User: The target is the D-alanyl carrier protein from Arachnia, or possibly one domain of it, and the binder is a 74-residue minibinder.

Target sequence: MKAKVSSLLVGVCGTEEILAEPDLDLFEAGLMDSMGFVELLYGLETELDVVISPTEVDRDDVSTLNKIVALVSERS

Starting binder: SPERAAAYARHPPAPVRRYVRFLTRQLRREVRALRAAGRPEEAERRLRRALDFMREELGASPEELRRVEREALA

Folding the sequences together gives this model.
């Protein structure tokens, strides 16, 4: 599961460097914006069957690879 | 980004339209589920927050937002 989420995030962020920095804030780093976040949610639903609405989470709860993995784990 | 939002509002690219359609389907499922559970006020709040997100974060036009609302309530 972490591997699948990480792969989606690499695609959204356009770099594998996030794998070495799992606590990097992806929004502050400019690697993900609202559009990229929606792209992530789309991939979570279509590839992992995990449904998350963009309005049900705070930005701070989805700002890093580790936080996103934790959220997906909680919802799966 | 303001530049991405402006481009979306005037002439959205194909991937952006796909994400609006995706979010609209997700919203429709949520609204229907809440209404079926006897929670229409929560369904209305969820609808408004989704429309605000699409307007503010994705740059959806007023015309697109009206269409999203119609589809989510259909």
């Amino acid at each position: 599961m972490k591997a699948k989420v990480s792969s989606l995030l690499v695609g959204v962020c356009g770099t594998e460097e996030i794998l070495a920095e799992p606590d990097l804030d992806l929004f502050e780093a400019g690697l993900m914006d609202s559009m990229g976040f929606v792209e992530l949610l789309y991939g979570l639903e279509t590839e992992l069957d995990v449904v998350i609405s963009p309005t049900e989470v705070d930005r701070d709860d989805v700002s890093t690879l580790n936080k996103i993995v934790a959220l997906v784990s909680e919802r799966s | 980004s303001p530049e991405r939002a402006a481009a979306y509002a005037r002439h959205p690219p194909a991937p952006v339209r796909r994400y609006v359609r995706f979010l609209t389907r997700q919203l429709r499922r949520e609204v229907r589920a809440l209404r079926a559970a006897g929670r229409p006020e929560e369904a209305e709040r969820r609808l408004r927050r989704a429309l605000d997100f699409m307007r503010e974060e994705l740059g959806a036009s007023p015309e697109e937002l009206r269409r999203v609302e119609r589809e989510a309530l259909a």

Where do they meet?

Reply: The site comprises the target's helical residues S34, M35, G36, V38, E39, L41, Y42 and E45, and a loop from V51 to E56. The binder faces it mainly with helices 2 and 3. Every structure and outcome here is a computed prediction, with nothing measured. Each mutant is compared with the parent sequence, meaning the best design so far.

User: What happens with Q26W and R49K?

Reply: This mutant comes out far behind in the prediction. Binder Q26, on helix 2, lies against target V51 and hydrogen-bonds to the backbone of target I52, while binder R49, on helix 3, touches target T55. The mutant cannot be placed reliably. Trading an amide for a bulky ring may cost the backbone bond, but the mutations are not tested separately. The starting design remains the parent sequence.

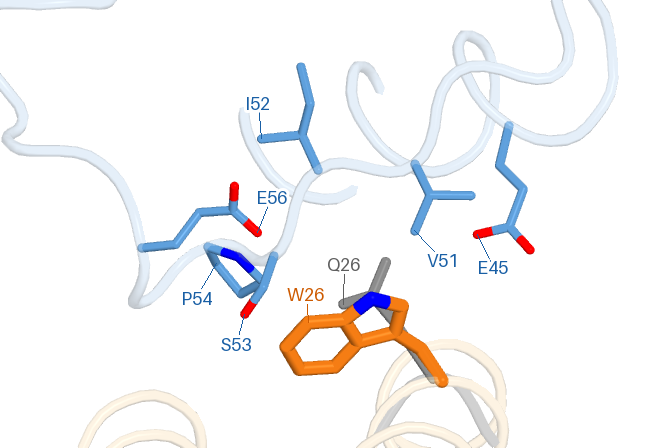
Q26W is laid onto the earlier pose near target V51 and I52, with the old side chain gray, the new one orange and target residues blue. The close-ups each come from a single predicted structure, whose polar contacts are dashed; only those that persist from model to model count as bonds in the text.

User: And P15R with Y19L?

Reply: The modelled interface improves, and both helix 2 mutations are carried forward. Binder P15 has no stable contact, whereas arginine rests on target M35 and forms a salt bridge with target E39. Binder L19 keeps the tyrosine's contacts with target M35, V38 and E39 but gives up Y42, and binder F22 now reaches target V38. The charge pair, the repacking or both could be responsible.

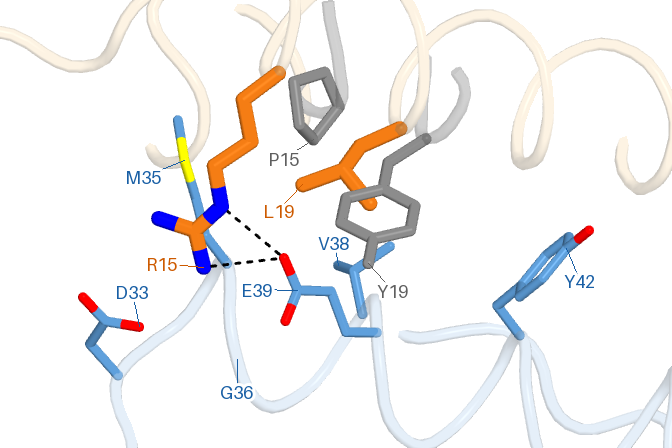
Y19L and P15R are shown with target M35, V38, E39 and Y42.

User: How do F22W and R49S fare?

Reply: They fall behind in the prediction and are dropped. Binder F22, on helix 2, sits among target V38, L41, Y42 and E45. Tryptophan keeps L41 and Y42 and hydrogen-bonds to E45, but loses V38, while binder S49 lets go of target T55. The binder shifts: its L19 gains target Y42 and its E30 bonds to target T55, but its R15 leaves target M35 and its Q26 loses target V51 and I52. Those losses plausibly outweigh the gains.

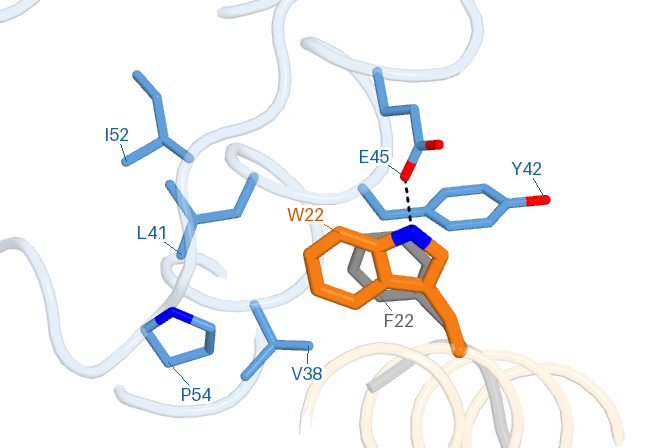
F22W appears among target V38, L41, Y42 and E45.

User: What about R15Q with F22Q?

Reply: The modelled interface deteriorates sharply, so neither is kept. No dependable binding arrangement emerges. Glutamine lacks both the charge that binder R15 offers target E39 and the ring that binder F22 sets against target V38, L41 and Y42. Either loss could matter.

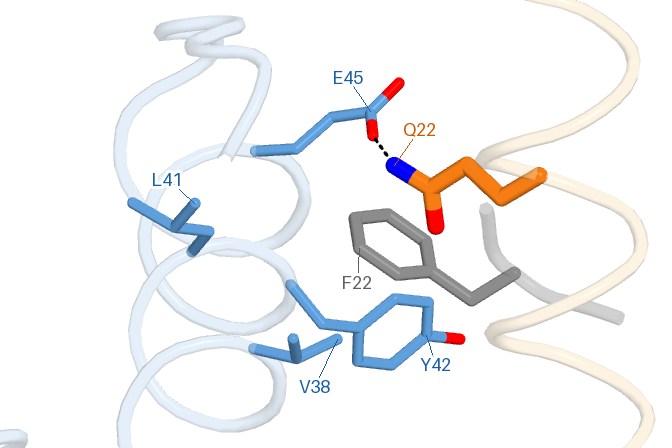
F22Q is drawn beside target V38, L41, Y42 and E45.

User: What do L23V and F53W do?

Reply: They put the mutant far behind the parent sequence in the prediction. On binder helix 2, V23 touches target V38 and P54 just as leucine does. On binder helix 3, W53 keeps the phenylalanine's contacts with target V38, P54 and T55. Elsewhere, packing is lost between binder R15 and target M35, and between binder E57 and target S34. The contacts hardly explain so large a drop, though a poorer fit in shape might.

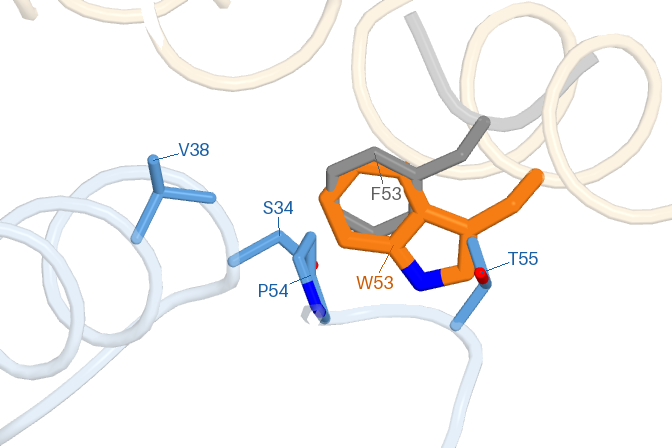
F53W is shown with target S34, V38, P54 and T55.

User: And F22T alone?

Reply: It comes out far behind in the prediction and is discarded. The binder has no reliable placement. Short, polar threonine probably cannot cover the surface that phenylalanine spans across target V38, L41, Y42 and E45. As a lone mutation, it shows that this position matters in its own right.

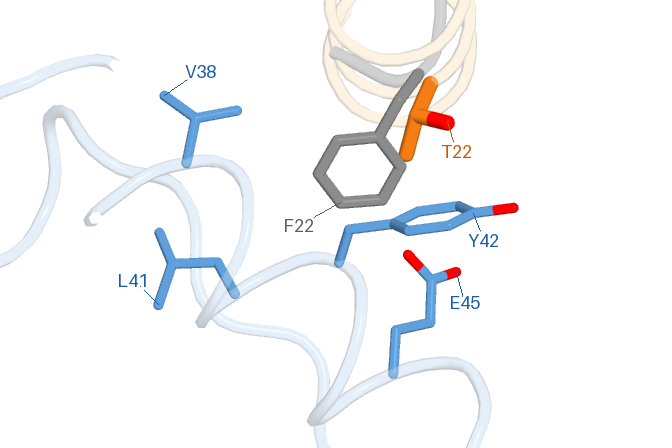
F22T is pictured with target V38, L41, Y42 and E45.

User: How does L58R do?

Reply: The modelled interface deteriorates severely, and leucine stays. Binder L58, on helix 3, lies against target M35, and with arginine there is no trustworthy pose. A long, charged side chain is likely a poor partner for that nonpolar methionine.

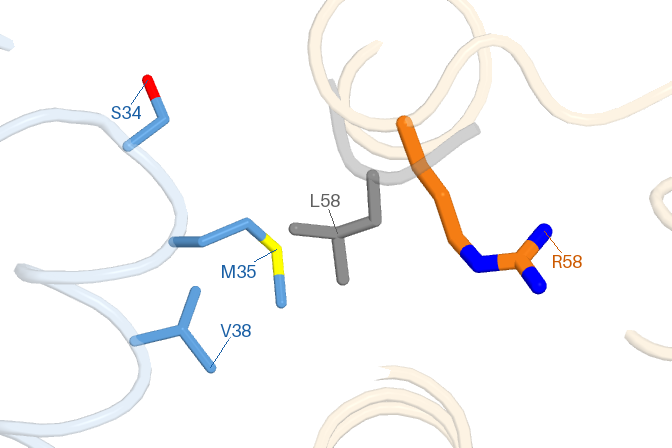
L58R appears near target S34, M35 and V38.

User: What about R49E?

Reply: This mutant comes out ahead in the prediction and becomes the parent sequence. Binder residue 49 touches target T55 as either arginine or glutamate, so the contacts do not explain the gain. Glutamate might suit the arginine-rich stretch of the binder's own helix, but that is conjecture.

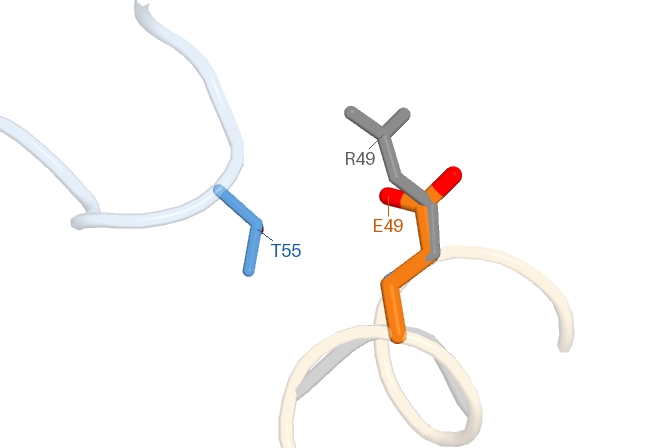
R49E is shown beside target T55.

User: And A50M?

Reply: The modelled interface improves, so methionine joins the parent sequence. Binder A50, on helix 3, only grazes target T55, while binder M50 settles against target P54. The longer, flexible side chain presumably adds nonpolar contact with a proline ring that alanine cannot reach.

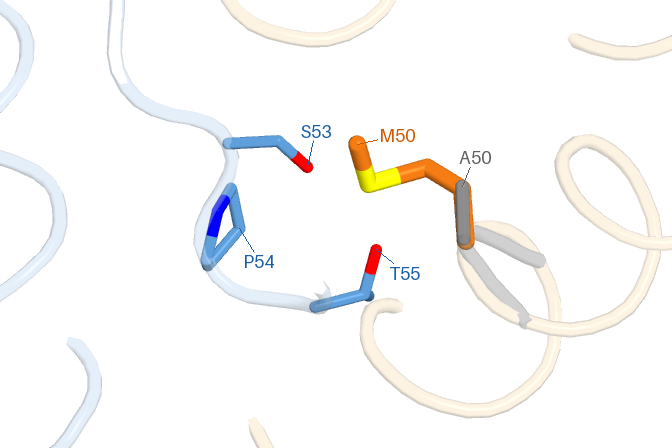
A50M is drawn with target S53, P54 and T55.

User: What does R18K do?

Reply: It comes out about level in the prediction, and arginine is retained. Binder R18, on helix 2, forms a salt bridge with target E39, whereas lysine leans on target Y42. The new contact may offset the old, or the bridge may be dispensable with binder R15 nearby.

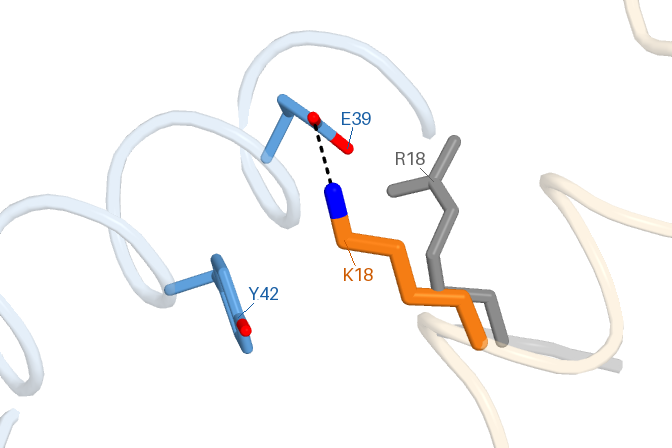
R18K appears with target E39 and Y42.

User: How about L23F?

Reply: The prediction puts it far behind, so the parent sequence stands. Binder F23 keeps the leucine's contacts with target V38 and P54 and adds L41 and Y42. Binder R15 and L19 also gain packing, on target E39 and Y42 respectively. However, binder F22 loses target V38 and L41 and picks up target T46. The new ring seems to crowd its neighbour out of place, so added contacts need not mean a better fit.

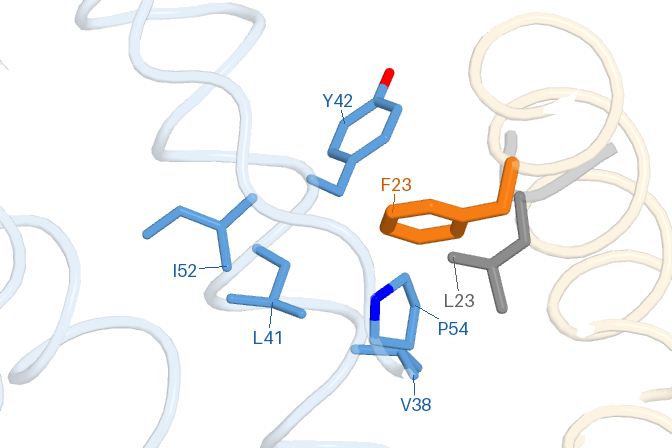
L23F is shown among target V38, L41, Y42, I52 and P54.

User: What happens with R15G and L58S?

Reply: The modelled interface deteriorates, and both are left out. Glycine loses the hold that binder R15 has on target M35 and E39, and the bridge from binder R18 to E39 disappears too. Binder S58 still touches target M35, and binder F53 gains target S34. Lost charge pairing and thinner cover over the methionine are both plausible causes.

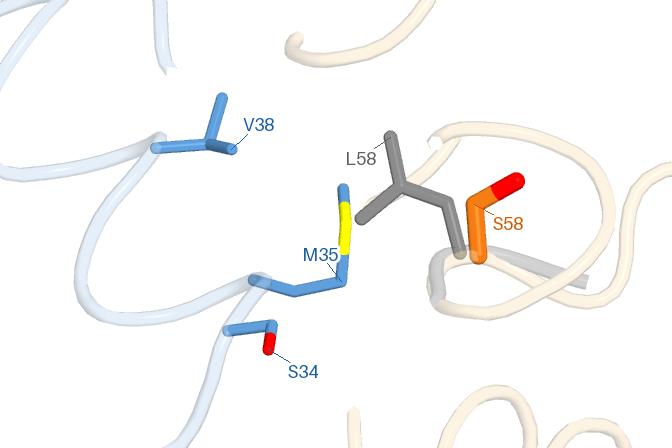
L58S is pictured near target S34, M35 and V38.

User: What does F53R do?

Reply: The modelled interface deteriorates greatly, so phenylalanine stays. Binder F53 spans target V38, P54 and T55, linking the helix and loop parts of the site, and the arginine mutant finds no reliable placement. Putting a charge on this largely nonpolar patch is probably costly.

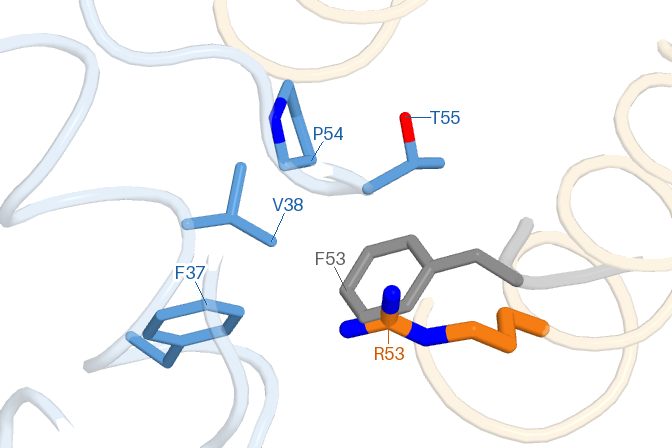
F53R is drawn with target F37, V38, P54 and T55.

User: And L58T by itself?

Reply: It comes out behind in the prediction and is not adopted. Binder T58 still meets target M35, but binder R15 no longer lies against that residue. Together with the arginine and serine mutants, this suggests that position 58 prefers a nonpolar side chain to a polar one.

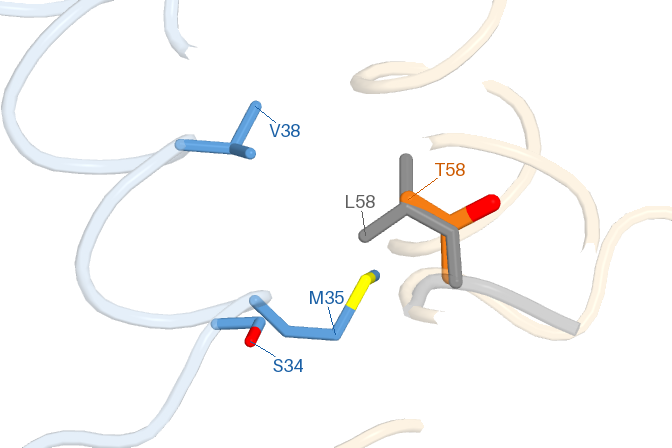
L58T appears beside target S34, M35 and V38.

User: What about H11Y?

Reply: The modelled interface holds roughly steady, and histidine is kept. Binder residue 11, in a loop, touches target M35 either way. Tyrosine adds a hydrogen bond to target D33, binder R10 forms a salt bridge with that aspartate, and binder L19 reaches target Y42. Binder R15 slips off target M35, which may cancel those gains.

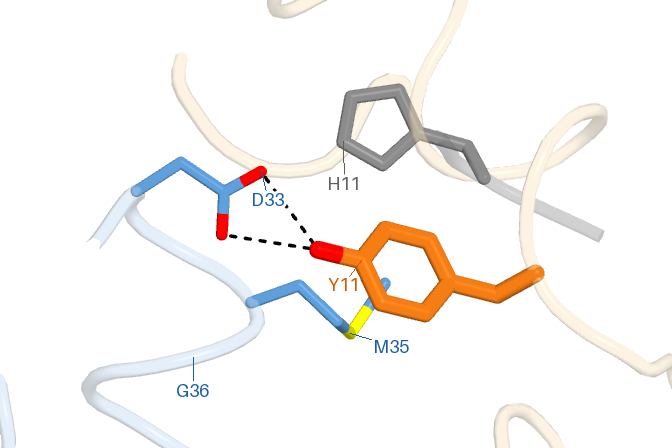
H11Y is shown with target D33, M35 and G36.

User: And P2A?

Reply: The prediction is essentially unchanged, and so the parent sequence stays. Neither proline nor alanine at this spot in binder helix 1 makes lasting contact with the target.

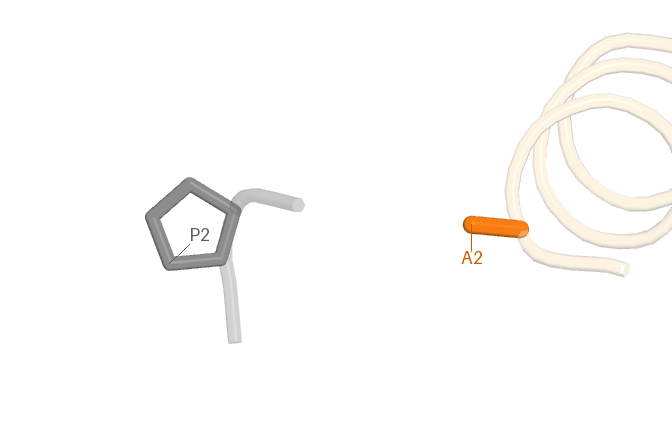
P2A is shown with the old binder laid onto the new pose and no target residue close enough to draw.

User: Which design is best overall?

Reply: The one carrying P15R, Y19L, R49E and A50M, which comes out far ahead of the start and has a confidently predicted interface.

Final binder: SPERAAAYARHPPARVRRLVRFLTRQLRREVRALRAAGRPEEAERRLREMLDFMREELGASPEELRRVEREALA

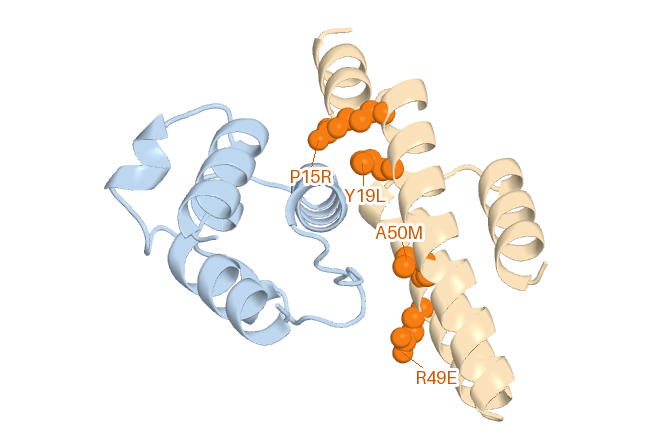
The whole final complex has the target pale blue and the binder pale orange, with side chains that differ from the start as orange spheres.

User: What does this target want from a binder?

Reply: The predictions favor a closely fitted nonpolar core, with binder F22 against target V38, L41 and Y42, binder L23 and F53 over target V38 and P54, and binder M50 on that same proline. Binder V16, L19 and L58 supply aliphatic cover for target M35.

Around this core, the favored design pairs binder R15 and R18 with target E39, although lysine serves about as well at 18. Hydrogen bonds join binder Q26 to target E45 and the I52 backbone, binder R46 to target S53 and T55, and binder E57 to target S34. Glutamate is preferred to arginine at binder position 49.

The predictions argue against polar or charged replacements at binder positions 22, 53 and 58, and against extra bulk at 23. Tryptophan at 22, 26 or 53 also calls for caution, though each appears only alongside another mutation.